# Tuning a minibinder against a beta/gamma crystallin domain protein

The target is a beta/gamma crystallin 'Greek key' domain-containing protein from Darwinula stevensoni.

Target sequence: MHLSVVLSLLSVLRGSWAQTQVARIYDLPNQDESGAWSARTGYCADFRNCDRYVADDVVSSASVTGVWIFYSEYFYNYRDVGSVEWVYGDDYRLNLKTVGNQASSLRYAGDSEDWKASTITLYEFYLFAGKEYYESGDSSEVPSEMTTVRSFIVTGQGFWTLYASKNFNGNGICVGAQPGNYAGFAPDLNAFGIDTVRSFRKGCLTKSTVHLDSDRHGVVLKAVE

Starting binder, 82 residues: MSIEEAIKVLETMSQSNGNREAIDQDIRDTFGVSLEDGEEIVKQLKSGEISPETLKKAVKAFKKPDDATDGVEEKLKKLLKK

Predicted complex (target, then binder):
């Protein structure tokens, strides 16, 4: 009885610790280990270079902890073309839909060691493509190398106030994940009535509040032209 | 990949901020240089201190299996120090 209570308390304490970002990728559906598979904790700009097993195989399924974005083109769709599939969770399992047999790159969003930590990642292009700008605190000036900001991801349950001008000037909008969720997705900044982000702060510092899409799995197909 | 595409990729990777260790590993996997050296290459290409053709010639000059990475890295570092 007493030992049983102690073991139960240890289990609860372990469950509250930070979780490292990891994506297990499989060339077979349903995480079938009889095929080729790999566990990834880092970025992969080109599957041909990052892991010999992954570079030769087609990704059909995954099991993810954290926030992961799969791209149909190499280098995170850097030419602003390609399909994207994003997923988040705690050992969340799926068969990939859009970028299955065509996945060429992947990366995570947020803190590498605690994926539920409050962070924001800005992306150069729509659908989380191109350059990224990642922060866990206030930024008075998004770098000029980020000439555009078209999409973003937040992690954690805190809010962020986004500004179209540097130094927290201009129209502010307060964004955060849906209540009870640890990730929020904005694949198209224009959906919120703002054209860019040039500064941002932690917290909800304006009355204009948006709860972002927090669905576990998102897919956007782009037509090949 | 063409040299023009390689420069665009290097620009995209080296001008990203935040996940510095992941980006550094990405650039090392793709180009065989550090994030810091990649940043400097992009800077010198934009200023005109080196040309895309000069970079292409430097990379080609060391396409021997045993020496390619070390030789290429040293030539790139010399270009960056100019």
């Amino acid at each position: 009885m007493h030992l049983s209570v102690v073991l139960s308390l240890l289990s609860v304490l372990r469950g509250s610790w930070a979780q490292t970002q990891v994506a297990r990728i499989y060339d077979l559906p349903n995480q079938d280990e009889s095929g080729a598979w790999s566990a990834r904790t880092g970025y992969c700009a080109d599957f041909r270079n990052c892991d010999r097993y992954v570079a030769d195989d087609v990704v059909s399924s995954a099991s993810v902890t954290g926030v992961w974005i799969f791209y149909s083109e190499y280098f995170y769709n850097y030419r602003d073309v390609g399909s994207v599939e994003w997923v988040y969770g705690d050992d969340y399992r799926l068969n990939l839909k859009t970028v299955g047999n065509q996945a060429s790159s992947l990366r995570y969003a947020g803190d590498s060691e605690d994926w539920k930590a409050s962070t924001i990642t800005l992306y150069e292009f729509y659908l989380f493509a191109g350059k990224e700008y990642y922060e866990s605190g206030d930024s008075s000036e998004v770098p000029s190398e980020m000439t555009t900001v078209r999409s973003f991801i937040v992690t954690g349950q805190g809010f962020w106030t986004l500004y179209a001008s540097k130094n927290f000037n201009g129209n502010g909008i307060c964004v955060g994940a849906q209540p009870g969720n640890y990730a929020g997705f904005a694949p198209d900044l224009n959906a919120f009535g703002i054209d860019t982000v040039r500064s941002f702060r932690k917290g909800c510092l304006t009355k204009s509040t948006v709860h972002l899409d927090s669905d576990r799995h998102g897919v956007v197909l782009k037509a090949v032209e | 990949m063409s040299i023009e595409e390689a420069i665009k990729v290097l620009e995209t990777m080296s001008q990203s901020n935040g996940n510095r260790e992941a980006i550094d590993q990405d650039i090392r996997d793709t180009f065989g240089v550090s994030l810091e050296d990649g940043e400097e290459i992009v800077k010198q290409l934009k200023s005109g201190e080196i040309s895309p053709e000069t970079l292409k010639k430097a990379v080609k000059a060391f396409k021997k299996p045993d020496d390619a990475t070390d030789g290429v890295e040293e030539k790139l570092k010399k270009l960056l120090k100019k």

The site consists largely of target loops and strands rich in aromatic residues. The binder's first helix lies against target Phe75, Tyr78 and Lys131, the following loop runs along the target strand from Glu132 to Tyr134, and the second helix meets target Tyr43, Ala45 and Tyr76.

All structures and outcomes here are computed rather than measured, so real binding may differ. Each variant is made from, and compared with, the best design so far, called the reference.

## Variant 1: I23S

Say we engineer I23S into the binder. Gain, loss, or no real change in binding?

Prediction: Loss. Binder Ile23, in helix 2, rests against target Tyr43. With serine there, no reliable bound arrangement emerges, perhaps because a small polar side chain cannot replace the hydrophobic cover on the ring. The starting design remains the reference.

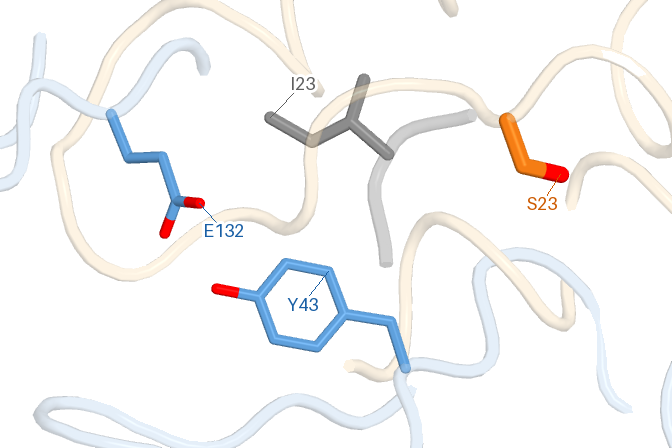
I23S overlaid on the reference pose, with the old side chain gray, the new one orange, and target Tyr43 and Glu132 blue. Only one of the repeated predictions is pictured each time, with dashes for its possible hydrogen bonds; the description keeps to bonds found in a majority of the models.

## Variant 2: E5Y/Q15K/D26E/D29M

Would E5Y/Q15K/D26E/D29M help or hurt the interaction with the target?

Prediction: Hurt. In helix 1, binder Glu5 forms a salt bridge with target Arg79, and Gln15 hydrogen-bonds to target Lys131. In helix 2, Asp26 hydrogen-bonds to the target's Ala45 backbone and Tyr76, while Asp29 only grazes target Asn49.

The variant cannot be placed with confidence and is dropped. Losing a charge pair, putting lysine beside lysine or lengthening residue 26 could each contribute, but none can be singled out.

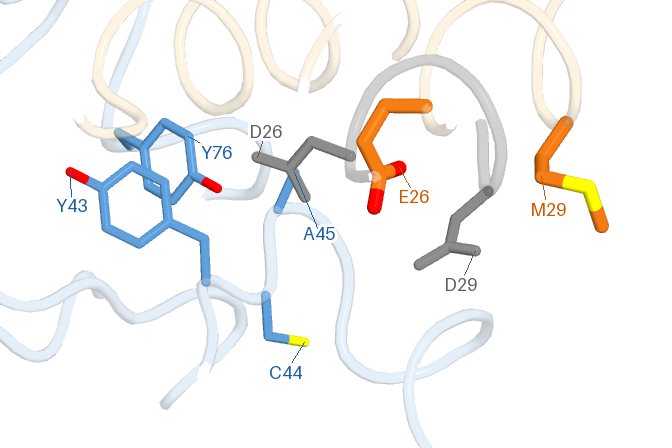
D26E and D29M overlaid on the reference pose, with target Tyr43, Cys44, Ala45 and Tyr76.

## Variant 3: D26W

Does binding rise after D26W?

Prediction: No, it falls. Binder Asp26 offers a compact carboxylate to the target's Ala45 backbone and Tyr76. Tryptophan is much bulkier and cannot accept hydrogen bonds in the same way, which may explain why no convincing complex appears. Asp26 stays.

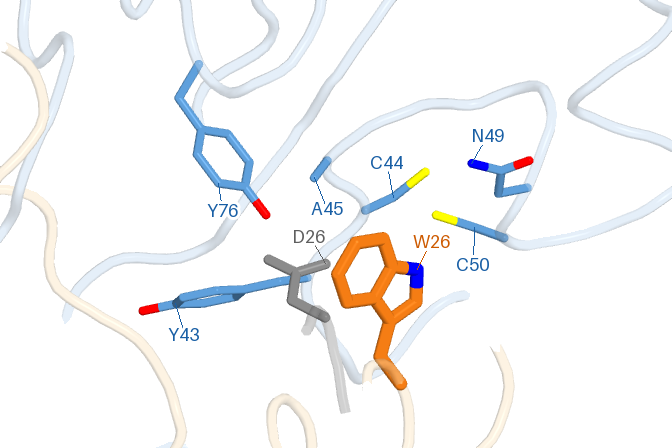
D26W overlaid on the reference pose, with target residues including Tyr43, Ala45, Asn49 and Tyr76.

## Variant 4: Q15E

Suppose the binder carries Q15E. Does binding gain, lose or stay level?

Prediction: Gain. Like the glutamine it replaces in helix 1, Glu15 lies against target Lys131 and Glu145, but the hydrogen bond to Lys131 becomes a salt bridge. Adding a complementary charge while keeping the shape probably accounts for the benefit. Q15E joins the reference.

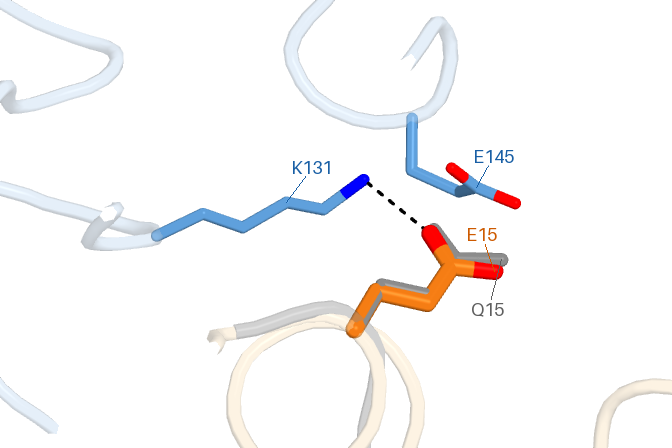
Q15E with target Lys131 and Glu145.

## Variant 5: A22L

Would A22L help or hurt the interaction?

Prediction: Hurt, badly. The methyl group of binder Ala22, in helix 2, sits against target Tyr43. Leucine leaves the binder without a dependable placement, suggesting that the gap is too tight for a larger side chain. Ala22 is kept.

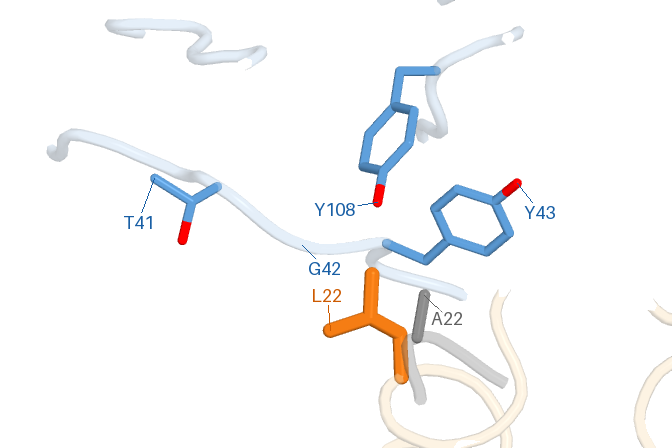
A22L with target Thr41, Gly42, Tyr43 and Tyr108.

## Variant 6: D26L

Does D26L raise binding?

Prediction: No, it falls sharply. In the current reference, binder Asp26 nestles against target Tyr43 and Ala45 while hydrogen-bonding to the Ala45 backbone and Tyr76. Leucine branches similarly but is nonpolar, and gives no trustworthy complex. Taken with D26W, this suggests that the polar bonds matter beyond size alone. The reference stands.

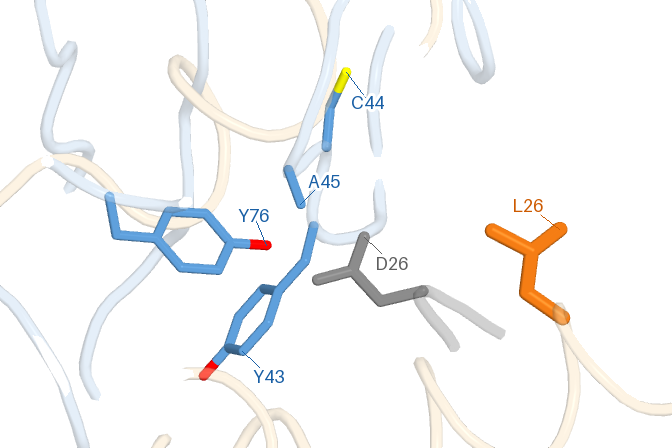
D26L overlaid on the reference pose, with target Tyr43, Cys44, Ala45 and Tyr76.

## Variant 7: T12Q

Say we introduce T12Q. Gain, loss, or no real change in binding?

Prediction: A large loss. Binder Thr12, in helix 1, fits against target Gly130 and Lys131. With glutamine, the binder's position becomes uncertain. Glycine allows a close approach, so the longer side chain may lack room. Thr12 is retained.

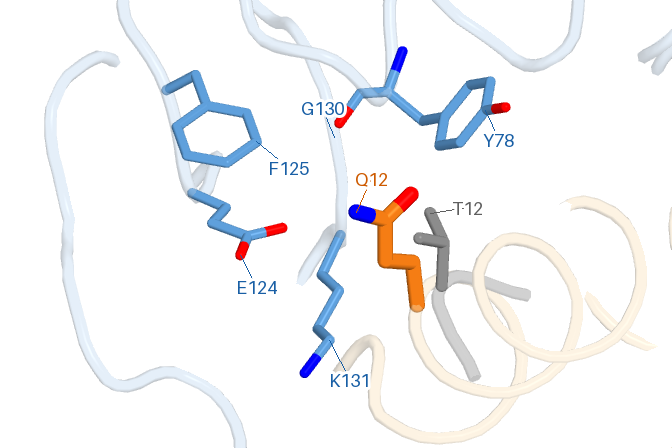
T12Q overlaid on the reference pose, with target residues including Tyr78, Gly130 and Lys131.

## Variant 8: N17K

Would N17K help or hurt the interaction with the target?

Prediction: Help, greatly. Before and after, this binder loop residue makes backbone-to-backbone hydrogen bonds with target Glu132 and Tyr134 and leans on Tyr133. These unchanged contacts do not explain the gain, although a positive charge may suit the target's nearby glutamates. The reference becomes Q15E/N17K.

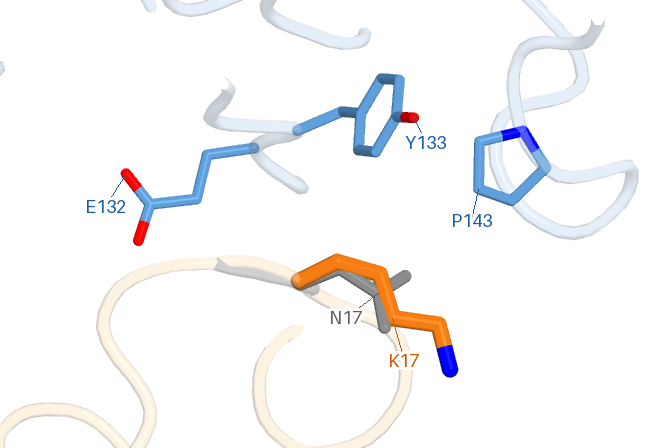
N17K with target Glu132, Tyr133 and Pro143.

## Variant 9: A68P

Does binding rise after A68P?

Prediction: No, it stays flat. Position 68 lies in a binder loop, where neither alanine nor the more rigid proline holds a contact with the target. Elsewhere, binder Lys17 picks up packing against target Pro143, without evident benefit. The mutation is not kept.

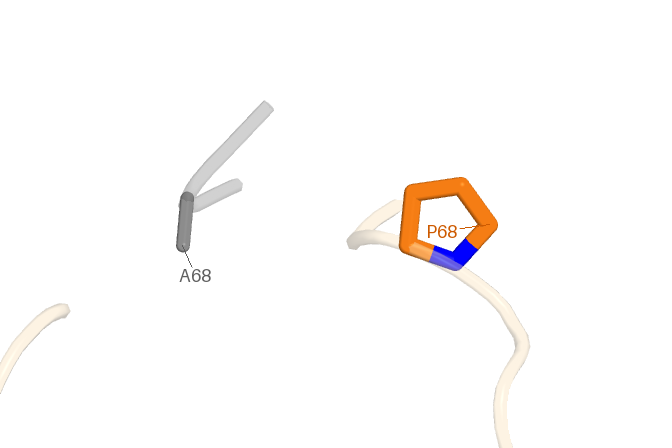
A68P with the old binder overlaid on the new pose and no target residue close enough to draw.

## Variant 10: A68Q

Say we build A68Q into the binder. Gain, loss, or no real change?

Prediction: No real change. Glutamine adds hydrogen-bonding capacity to the loop but, like alanine, finds no lasting partner on the target. The reference is unchanged.

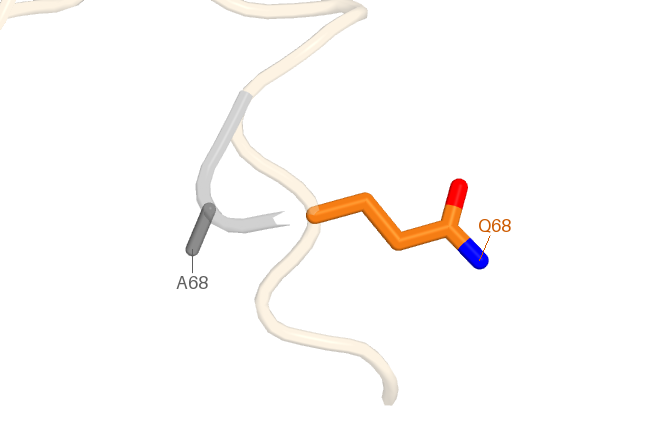
A68Q with the old binder overlaid on the new pose and no target residue in range.

## Variant 11: A68L

Would A68L help or hurt binding?

Prediction: Neither, really. Leucine engages the target no more steadily than alanine, so its extra hydrophobic surface presumably has nothing there to cover. Ala68 remains.

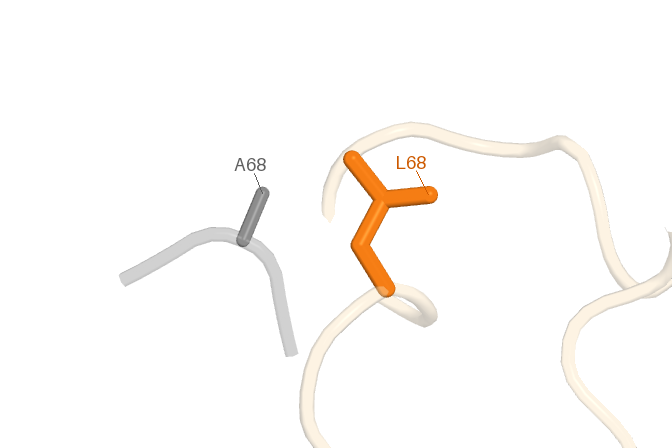
A68L with the old binder overlaid on the new pose and no target residue nearby.

## Variant 12: A68I

Does binding increase with A68I?

Prediction: No, it stays about level. Isoleucine branches closer to the backbone than leucine but also makes no persistent target contact. This loop position seems tolerant, and the reference is still Q15E/N17K.

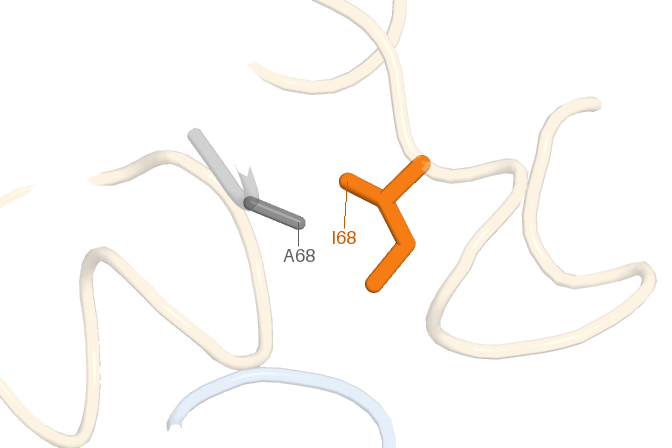
A68I with the old binder overlaid on the new pose and no target residue near enough to show.

## Variant 13: P65L

Suppose we make P65L. Gain, loss, or no real change in binding?

Prediction: Gain. Binder Pro65, in helix 4, has no stable target contact, whereas leucine just brushes target Phe75. Binder Glu11 also gains a salt bridge with target Lys131. Either contact could contribute, as could a more regular helix without proline. P65L is carried forward.

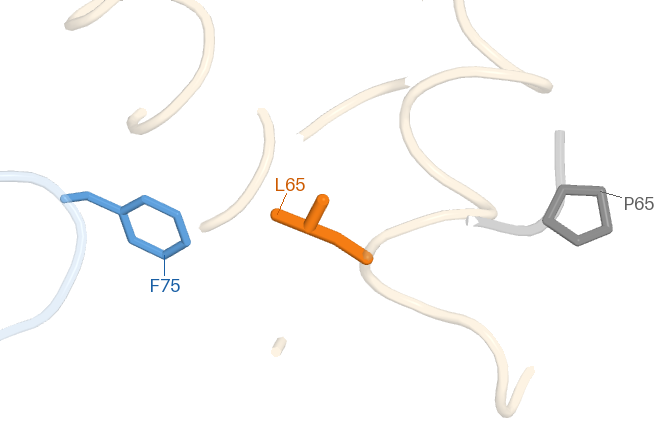
P65L with target Phe75, the old binder overlaid on the new pose.

## Variant 14: E11K/N19H/D67P/A68S

Would E11K/N19H/D67P/A68S help or hurt the interaction?

Prediction: Help. In the binder loop after helix 1, Asn19 hydrogen-bonds to target Tyr43 and touches Tyr134. His19 instead settles against target Tyr43, Tyr108 and Tyr134 and hydrogen-bonds to the Gly110 backbone. In helix 1, E11K trades the salt bridge with target Lys131 for a glancing contact. Binder loop positions 67 and 68 still lack steady contacts.

A ring among tyrosines is a plausible source of the gain, but no variant tests N19H alone. All four mutations enter the reference.

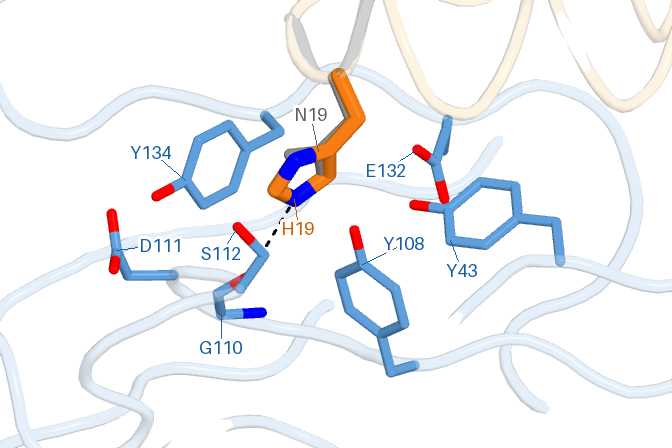
N19H with target residues including Tyr43, Tyr108, Gly110 and Tyr134.

## Variant 15: V9Y/M13L/E15R/K17W

Does binding rise after V9Y/M13L/E15R/K17W?

Prediction: No, it falls steeply. In helix 1, V9Y keeps contact with target Phe75 but loses Tyr78, and M13L gives up target Ala45. E15R loses the salt bridge and packing with target Lys131 and only skims Glu145. In the loop, K17W retains target Tyr133, Pro143 and the Tyr134 backbone bond and reaches Glu145, but loses the backbone bond to Glu132.

Elsewhere, binder Thr12 parts from target Gly130 and binder Ser16 from target Glu132, while binder Thr30 gains target Phe75. The helix and loop may have shifted, though the responsible mutation cannot be identified. The variant is set aside.

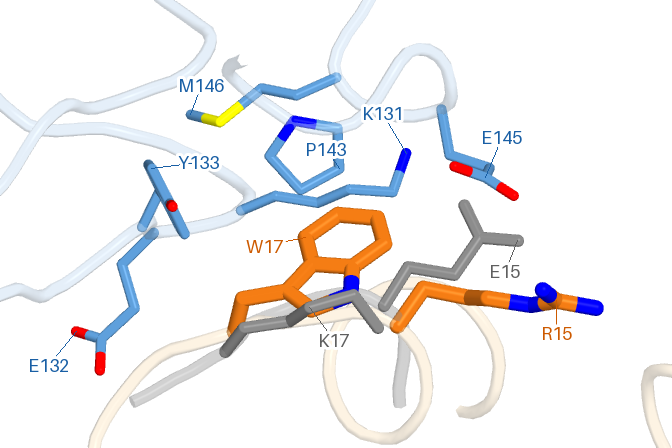
K17W and E15R with target residues including Lys131, Glu132, Tyr133, Pro143 and Glu145.

## What this target wants from a binder

The best design is variant 14, carrying E11K/Q15E/N17K/N19H/P65L/D67P/A68S. It is predicted to bind far better than the start, with a confidently modelled interface.

Final sequence: MSIEEAIKVLKTMSESKGHREAIDQDIRDTFGVSLEDGEEIVKQLKSGEISPETLKKAVKAFKKLDPSTDGVEEKLKKLLKK

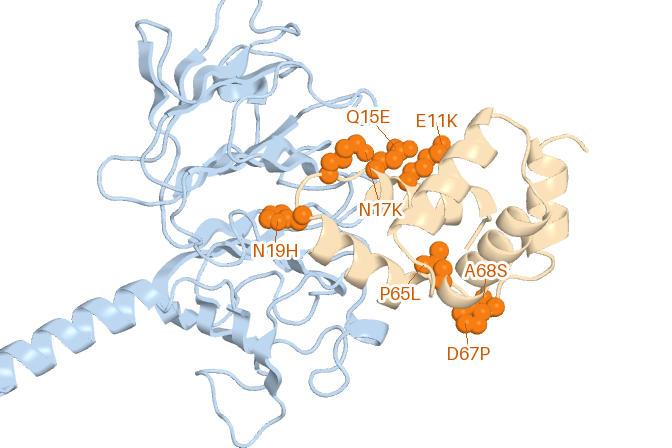
The final complex, with the target pale blue, the binder pale orange and side chains that differ from the start as orange spheres.

In binder helix 1, the predictions favor a compact threonine at 12 and a negative glutamate at 15, facing target Lys131. Binder Glu5 pairs with target Arg79, Val9 covers target Phe75 and Tyr78, and Met13 meets target Ala45, though none is tested alone.

In the following loop, they favor lysine at 17, its backbone bonded to the target strand, and, less certainly, histidine at 19 among the target's tyrosines. Helix 2 fares best with a small alanine at 22, a hydrophobic isoleucine at 23 and a hydrogen-bonding aspartate at 26. Leucine is preferred to proline at 65, beside target Phe75, while position 68 makes little difference.

The predictions argue against larger side chains at binder positions 12 and 22, a small polar one at 23, hydrophobic replacements at 26, and changing 9, 13, 15 and 17 together in a way that adds bulky rings and reverses the charge facing target Lys131.